Substitutions in an antibody Fv against a Kozakia baliensis TonB domain

The target is the TonB C-terminal domain-containing protein from Kozakia baliensis.

Target sequence: MAPRIAAPPAPPEKQEKPGCTAPTPTYPASARVMHEQGIAVLALTLAPGGRIQSSSIARSSGYDDLDDAALSIAGHLSCQNTGSEPAQLSLPVNFRLHR

Starting Fv, with heavy (H:) and light (L:) chains each numbered sequentially: VH: EVQLQQSGPELVKPGASVKMSCKASGYTFTSYLMHWVKQKPGQGLEWIGYIVPPIDLAKYNEKFKGKATLTSDKSSSTAYMELSSLTSEDSAVYYCARQGSFRYWGQGTLVTVSA VL: DIVMTQSPATLSVTPGDRVSLSCRASQSVKNHLHWYRQKSHESPRLLIKYASVLASGIPSRFSGSGSGSDFTLSINSVEPEDVGVYYCQNSYEEPLTFGSGTKLEIK

Every structure here is a model, and whether a substitution strengthens, weakens or preserves binding is computed, not measured.

1. We begin with L:K49H, and predicted affinity is about level with the starting design, our current lead. L:Lys49, in the framework, lies against the target's Asp68 and forms a salt bridge with it. Histidine keeps the contact without the bridge, so that charge pair seems dispensable here. The lead stays.

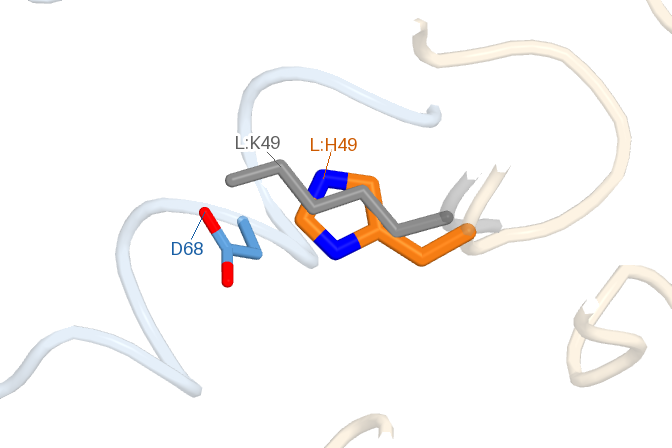
L:K49H beside target Asp68, with the old side chain in gray, the new one in orange and target residues in blue. Each close-up shows one of several predicted models, with close polar atoms joined by dashes; only those that persist from model to model count as bonds in the text.

2. Next is H:Y32K/L:Y50L. Judged against the current lead, its modelled hold on the target is looser. H:Tyr32 in CDR-H1 only grazes the target's Met34 and Asp64, whereas L:Tyr50 in CDR-L2 rests on target Asp68, Ala69 and Ser72. Leucine may cover that helical surface less well than a ring, but the variant cannot be placed reliably, and we cannot yet separate the two substitutions.

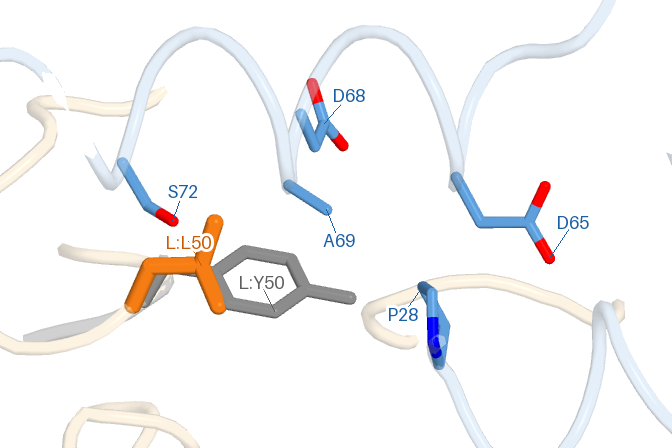
L:Y50L, laid onto the earlier design's pose, near target Pro28, Asp65, Asp68, Ala69 and Ser72.

3. For H:L33D/L:K49S, the calculation suggests much poorer binding. In the lead, H:Leu33 of CDR-H1 nestles against the target's Ser30, Val33 and Met34. Aspartate would bring a charge to this largely nonpolar patch, while serine at L:49 may be too short to reach target Asp68. With no trustworthy model of the complex, both explanations remain conjecture.

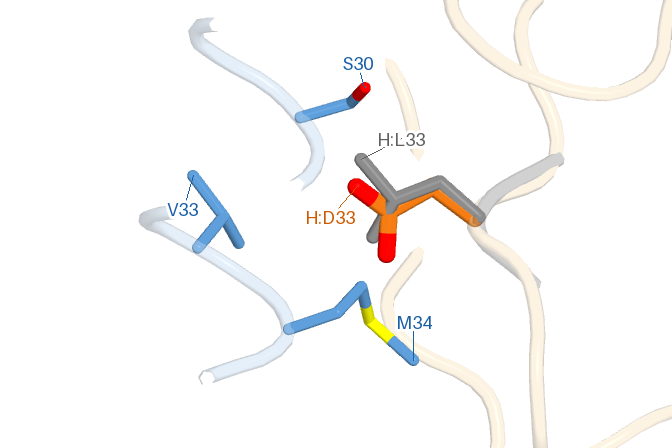
H:L33D, laid onto the earlier design's pose, near target Ser30, Val33 and Met34.

4. The binder with H:L33K/L:Y50W should bind far less avidly than the current lead, according to the prediction. Again its position on the target is uncertain. Lysine offers the opposite charge to the patch around target Val33 and Met34, and tryptophan enlarges the ring beside target Ala69. Either could be responsible, though charge at H:33 is a common thread with design 3.

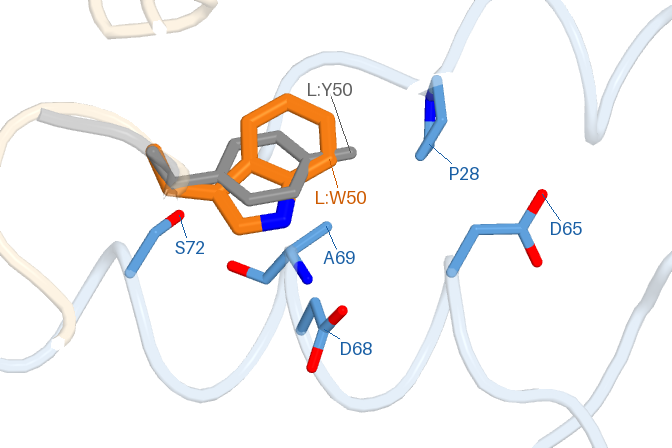
L:Y50W, laid onto the earlier design's pose, near target Pro28, Asp65, Asp68, Ala69 and Ser72.

5. Relative to the current lead, L:N31L/L:E94F seems, in the model, to favor complex formation strongly. In CDR-L1, L:Asn31 hydrogen-bonds to the target's Ser72; leucine gives up that bond and lies along target Ser72, Ile73 and His76. In CDR-L3, L:Glu94 has no lasting contact, but phenylalanine reaches target Ala29 and Val33. L:Lys30 also picks up target Thr26, and L:His32 picks up Pro28. Both substitutions plausibly help by burying nonpolar surface, and we carry both forward in a new lead.

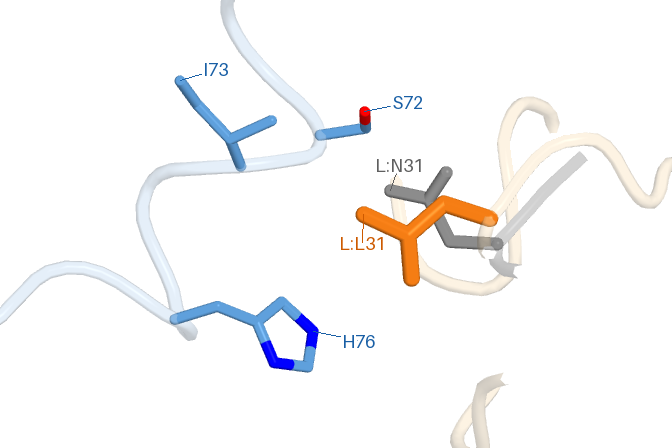
L:N31L with target Ser72, Ile73 and His76.

6. Now H:Y32K comes alone, and gives a predicted gain in affinity. Where tyrosine only brushed the surface, lysine forms salt bridges with the target's Glu36, Asp64 and Asp65. A flexible, positive side chain suits this acidic cluster, and the design becomes the current lead. Looking back, L:Y50L is the likelier culprit in design 2, although the background has since changed.

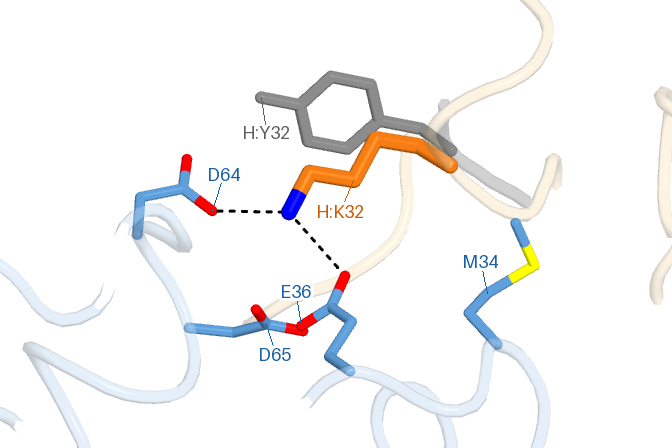
H:Y32K with target Met34, Glu36, Asp64 and Asp65.

7. With L:Y50W alone, the modelled hold is neither firmer nor looser than the current lead's. Tryptophan keeps tyrosine's contacts with target Asp68, Ala69 and Ser72 and adds Pro28, but L:His32 loses its own contact with that proline. The exchange looks even, so we keep tyrosine. This also points toward H:L33K as the problem in design 4.

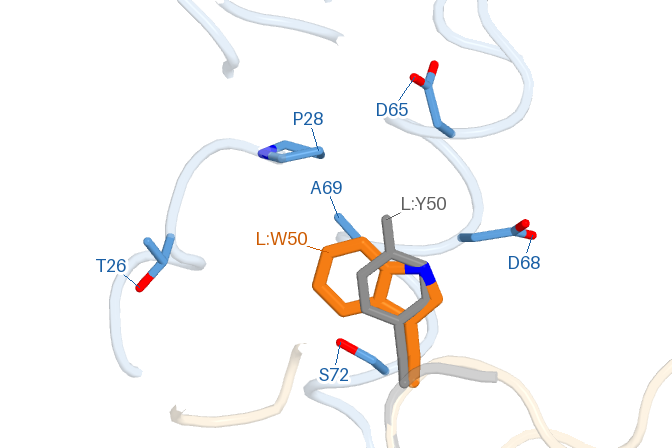
L:Y50W with target Thr26, Pro28, Asp65, Asp68, Ala69 and Ser72.

8. Evaluating H:L33V/L:Y92W suggests poorer binding in the model. Valine still meets the target's Val33 and Met34 but, being shorter than leucine, misses Ser30. Tryptophan in CDR-L3 sits against target Thr26 as tyrosine did. L:His32 gains a hydrogen bond to that threonine and L:Tyr50 reaches target Pro28, evidently without compensating. The shortened side chain at H:33 is the natural suspect, though it is not tested alone.

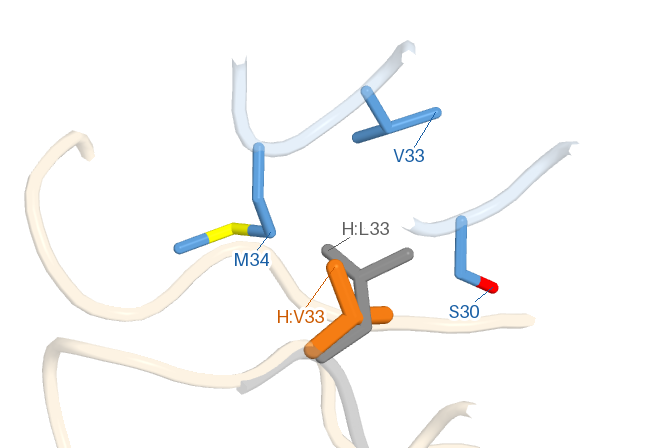
H:L33V with target Ser30, Val33 and Met34.

9. The binder with H:G100K/L:K30E is expected to bind much less avidly than the current lead. H:Gly100 in CDR-H3 just skims the target's Asp65, and L:Lys30 touches target Thr26. Lysine near an aspartate sounds attractive, but there may be no room for it, and the charge reversal at L:30 could also matter. No dependable pose emerges to settle the question.

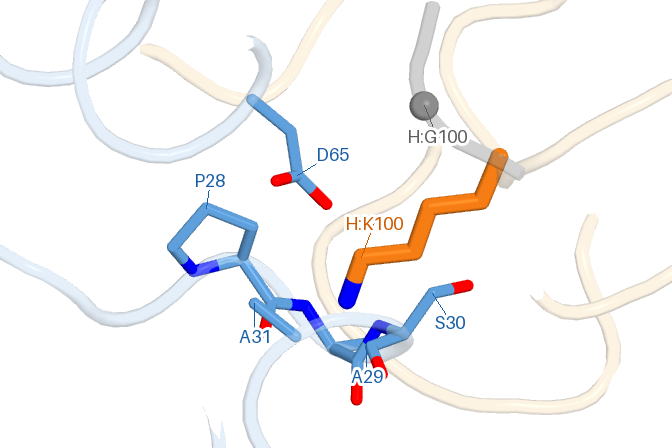
H:G100K, laid onto the earlier design's pose, near target Pro28, Ala29, Ser30, Ala31 and Asp65.

10. Relative to the current lead, H:G100P/L:F94E is predicted to disfavor complex formation strongly. Proline makes a contact with the target's Ser30, but restoring glutamate at L:94 gives up target Ala29 and Val33. H:Lys32 also loses its salt bridge to target Asp65. Proline may distort a loop that relies on glycine's flexibility, but its share of the loss is not isolated.

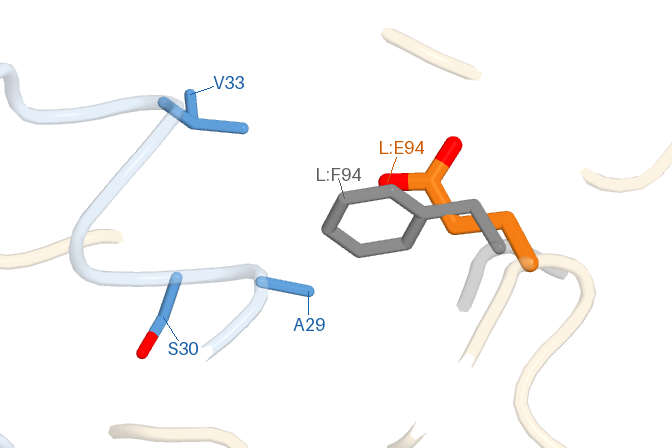
L:F94E with target Ala29, Ser30 and Val33.

11. The single substitution L:F94L brings a predicted loss of affinity. Leucine is hydrophobic too, yet it keeps no persistent contact with the target, whereas phenylalanine lies against target Ala29 and Val33. Here we can assign the effect to one position, and it appears to need the ring's reach as well as its nonpolar character.

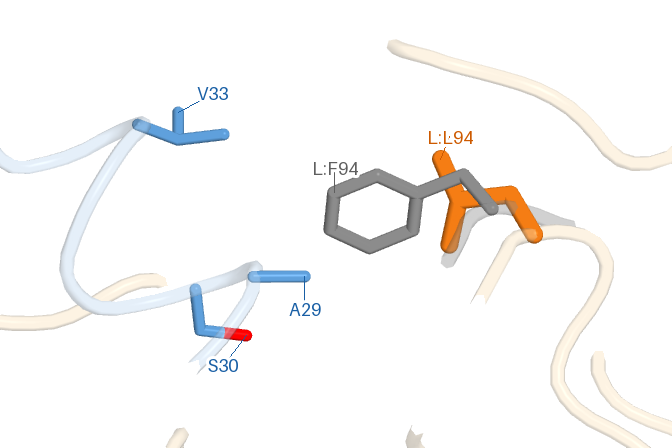
L:F94L with target Ala29, Ser30 and Val33.

12. Judged against the current lead, H:R98F/L:K49Y has a far looser computed hold. In CDR-H3, H:Arg98 pairs with the target's Asp64, while phenylalanine finds no stable partner. Tyrosine at L:49 touches target Asp68, and H:Arg103 takes over the salt bridge there. Meanwhile H:Lys32 loses its bridges to target Glu36 and Asp65, and H:Gln99 leaves target Ser30. Since design 1 tolerated losing the L:49 bridge, disruption around the acidic cluster is the likelier cause.

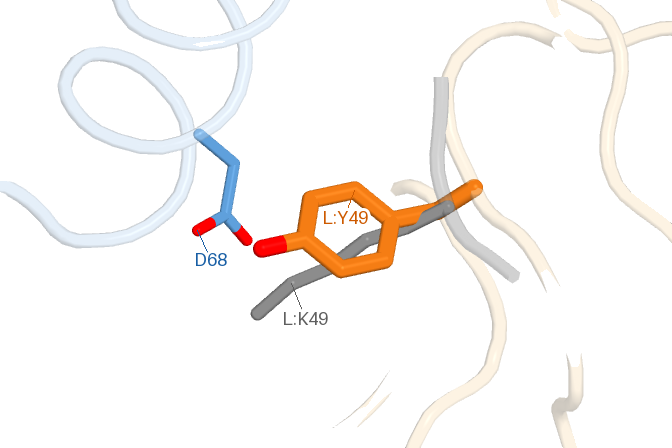
L:K49Y with target Asp68.

13. For L:H32N/L:F94V, modelling suggests poorer binding. L:His32 in CDR-L1 hydrogen-bonds to the backbone of target Thr26 and leans on Thr26 and Pro28; the shorter asparagine only glances off the stretch from Thr26 to Ala29. Valine at L:94, like leucine before it, fails to engage the target. L:Tyr50 gains target Pro28, but both substituted positions lose contact, and both may contribute.

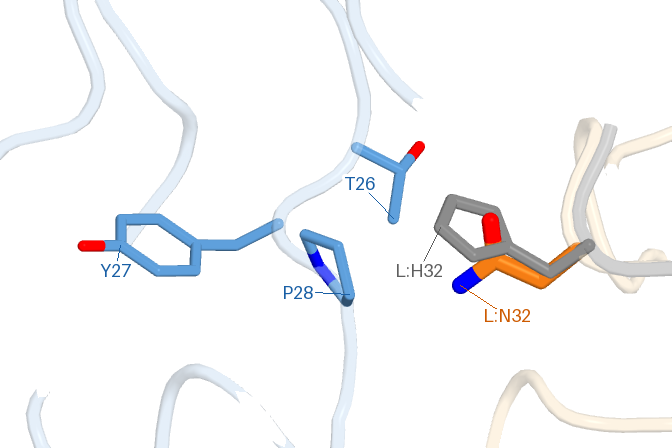
L:H32N with target Thr26, Tyr27 and Pro28.

14. The binder with L:V53Y/L:Y92W is predicted to bind about as avidly as the current lead, which we keep. In CDR-L2, L:Val53 touches the target's Leu71 and Ser72, and tyrosine retains only Leu71. Tryptophan at L:92 again preserves the contact with target Thr26, while L:His32 gains a hydrogen bond to that residue. Unless opposing effects cancel, both positions tolerate extra bulk, which adds to our suspicion of H:L33V in design 8.

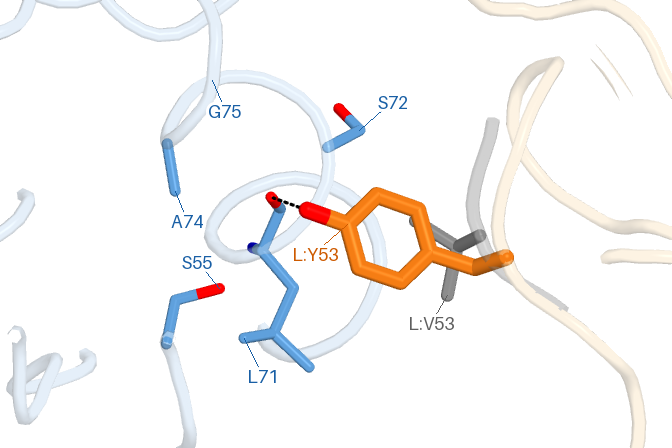
L:V53Y with target Ser55, Leu71, Ser72, Ala74 and Gly75.

15. Relative to the current lead, L:H32Q/L:S52N appears in the model to favor complex formation. Glutamine, longer than the asparagine of design 13, keeps histidine's bond to the target Thr26 backbone and its contacts with Thr26 and Pro28. In CDR-L2, L:Ser52 hardly reaches target Ser72, but asparagine settles against it and hydrogen-bonds to both side chain and backbone. L:Tyr50 now touches target Pro28, bonds to the Asp65 backbone, and bonds through its own backbone to Ser72. This richer polar network probably explains the gain, and both substitutions enter the new lead.

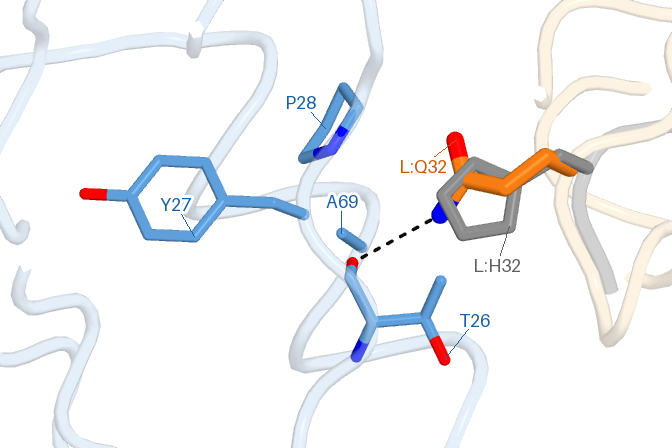
L:H32Q with target Thr26, Tyr27, Pro28 and Ala69.

16. With H:L33F/L:L31M, predicted affinity falls sharply. Phenylalanine keeps the target's Val33 and Met34 but loses Ser30, and methionine keeps target His76 but loses Ser72 and Ile73. H:Lys32 also drops its bridges to target Glu36 and Asp65, and H:His35 loses a hydrogen bond to target Ser30. The bulky ring may displace CDR-H1, though methionine's poorer fit could matter too. Neither substitution is kept.

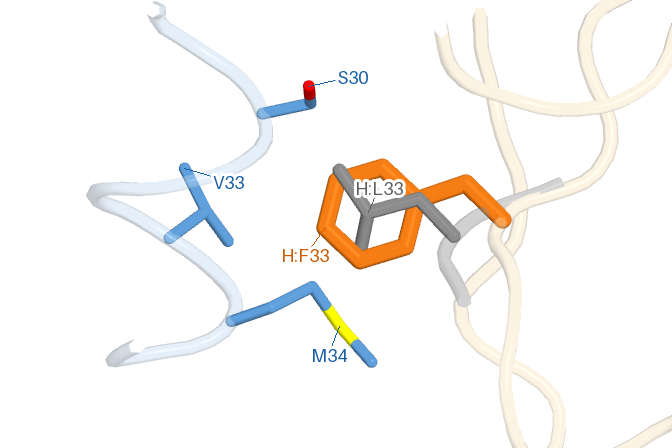
H:L33F with target Ser30, Val33 and Met34.

The best overall is design 15, which carries H:Y32K/L:N31L/L:H32Q/L:S52N/L:E94F. It is predicted to bind far better than the starting Fv, and its interface is modelled with confidence.

Its sequence: VH: EVQLQQSGPELVKPGASVKMSCKASGYTFTSKLMHWVKQKPGQGLEWIGYIVPPIDLAKYNEKFKGKATLTSDKSSSTAYMELSSLTSEDSAVYYCARQGSFRYWGQGTLVTVSA VL: DIVMTQSPATLSVTPGDRVSLSCRASQSVKLQLHWYRQKSHESPRLLIKYANVLASGIPSRFSGSGSGSDFTLSINSVEPEDVGVYYCQNSYEFPLTFGSGTKLEIK

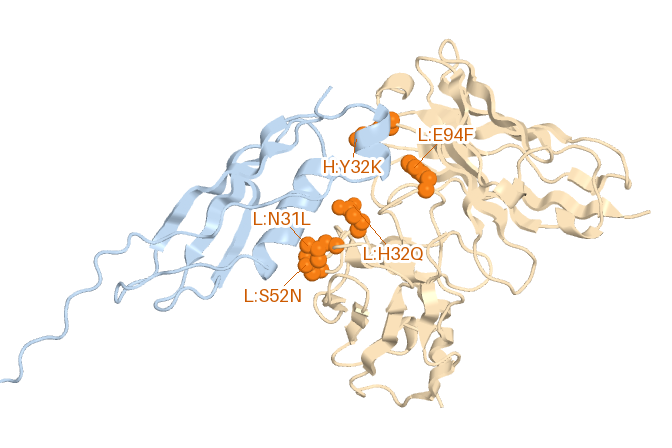
The whole final complex, with the target in pale blue, the binder in pale orange and side chains that differ from the start as orange spheres.

So what does this target want? At its acidic cluster of Glu36, Asp64 and Asp65, the predictions favor positive side chains, H:Lys32 and H:Arg98, supported by hydrogen bonds from H:Gln99. On the helix bearing Ala29, Val33 and Met34, they favor well-fitted nonpolar groups: leucine at H:33 and phenylalanine at L:94, alongside H:Tyr50 and H:Pro54.

Along the target helix from Asp68 to His76, they favor leucine at L:31, an aromatic ring at L:50, and asparagine at L:52 to hydrogen-bond with Ser72. At the target's Thr26 loop, L:32 appears to need a polar side chain long enough to reach the backbone, such as glutamine or histidine. Positions L:49, L:53 and L:92 allow some latitude.

The predictions argue against smaller or acidic residues at L:94. They also caution against changing the charge or size of H:Leu33, removing the charge of H:Arg98 and replacing H:Gly100, though each of those was tried only alongside another substitution.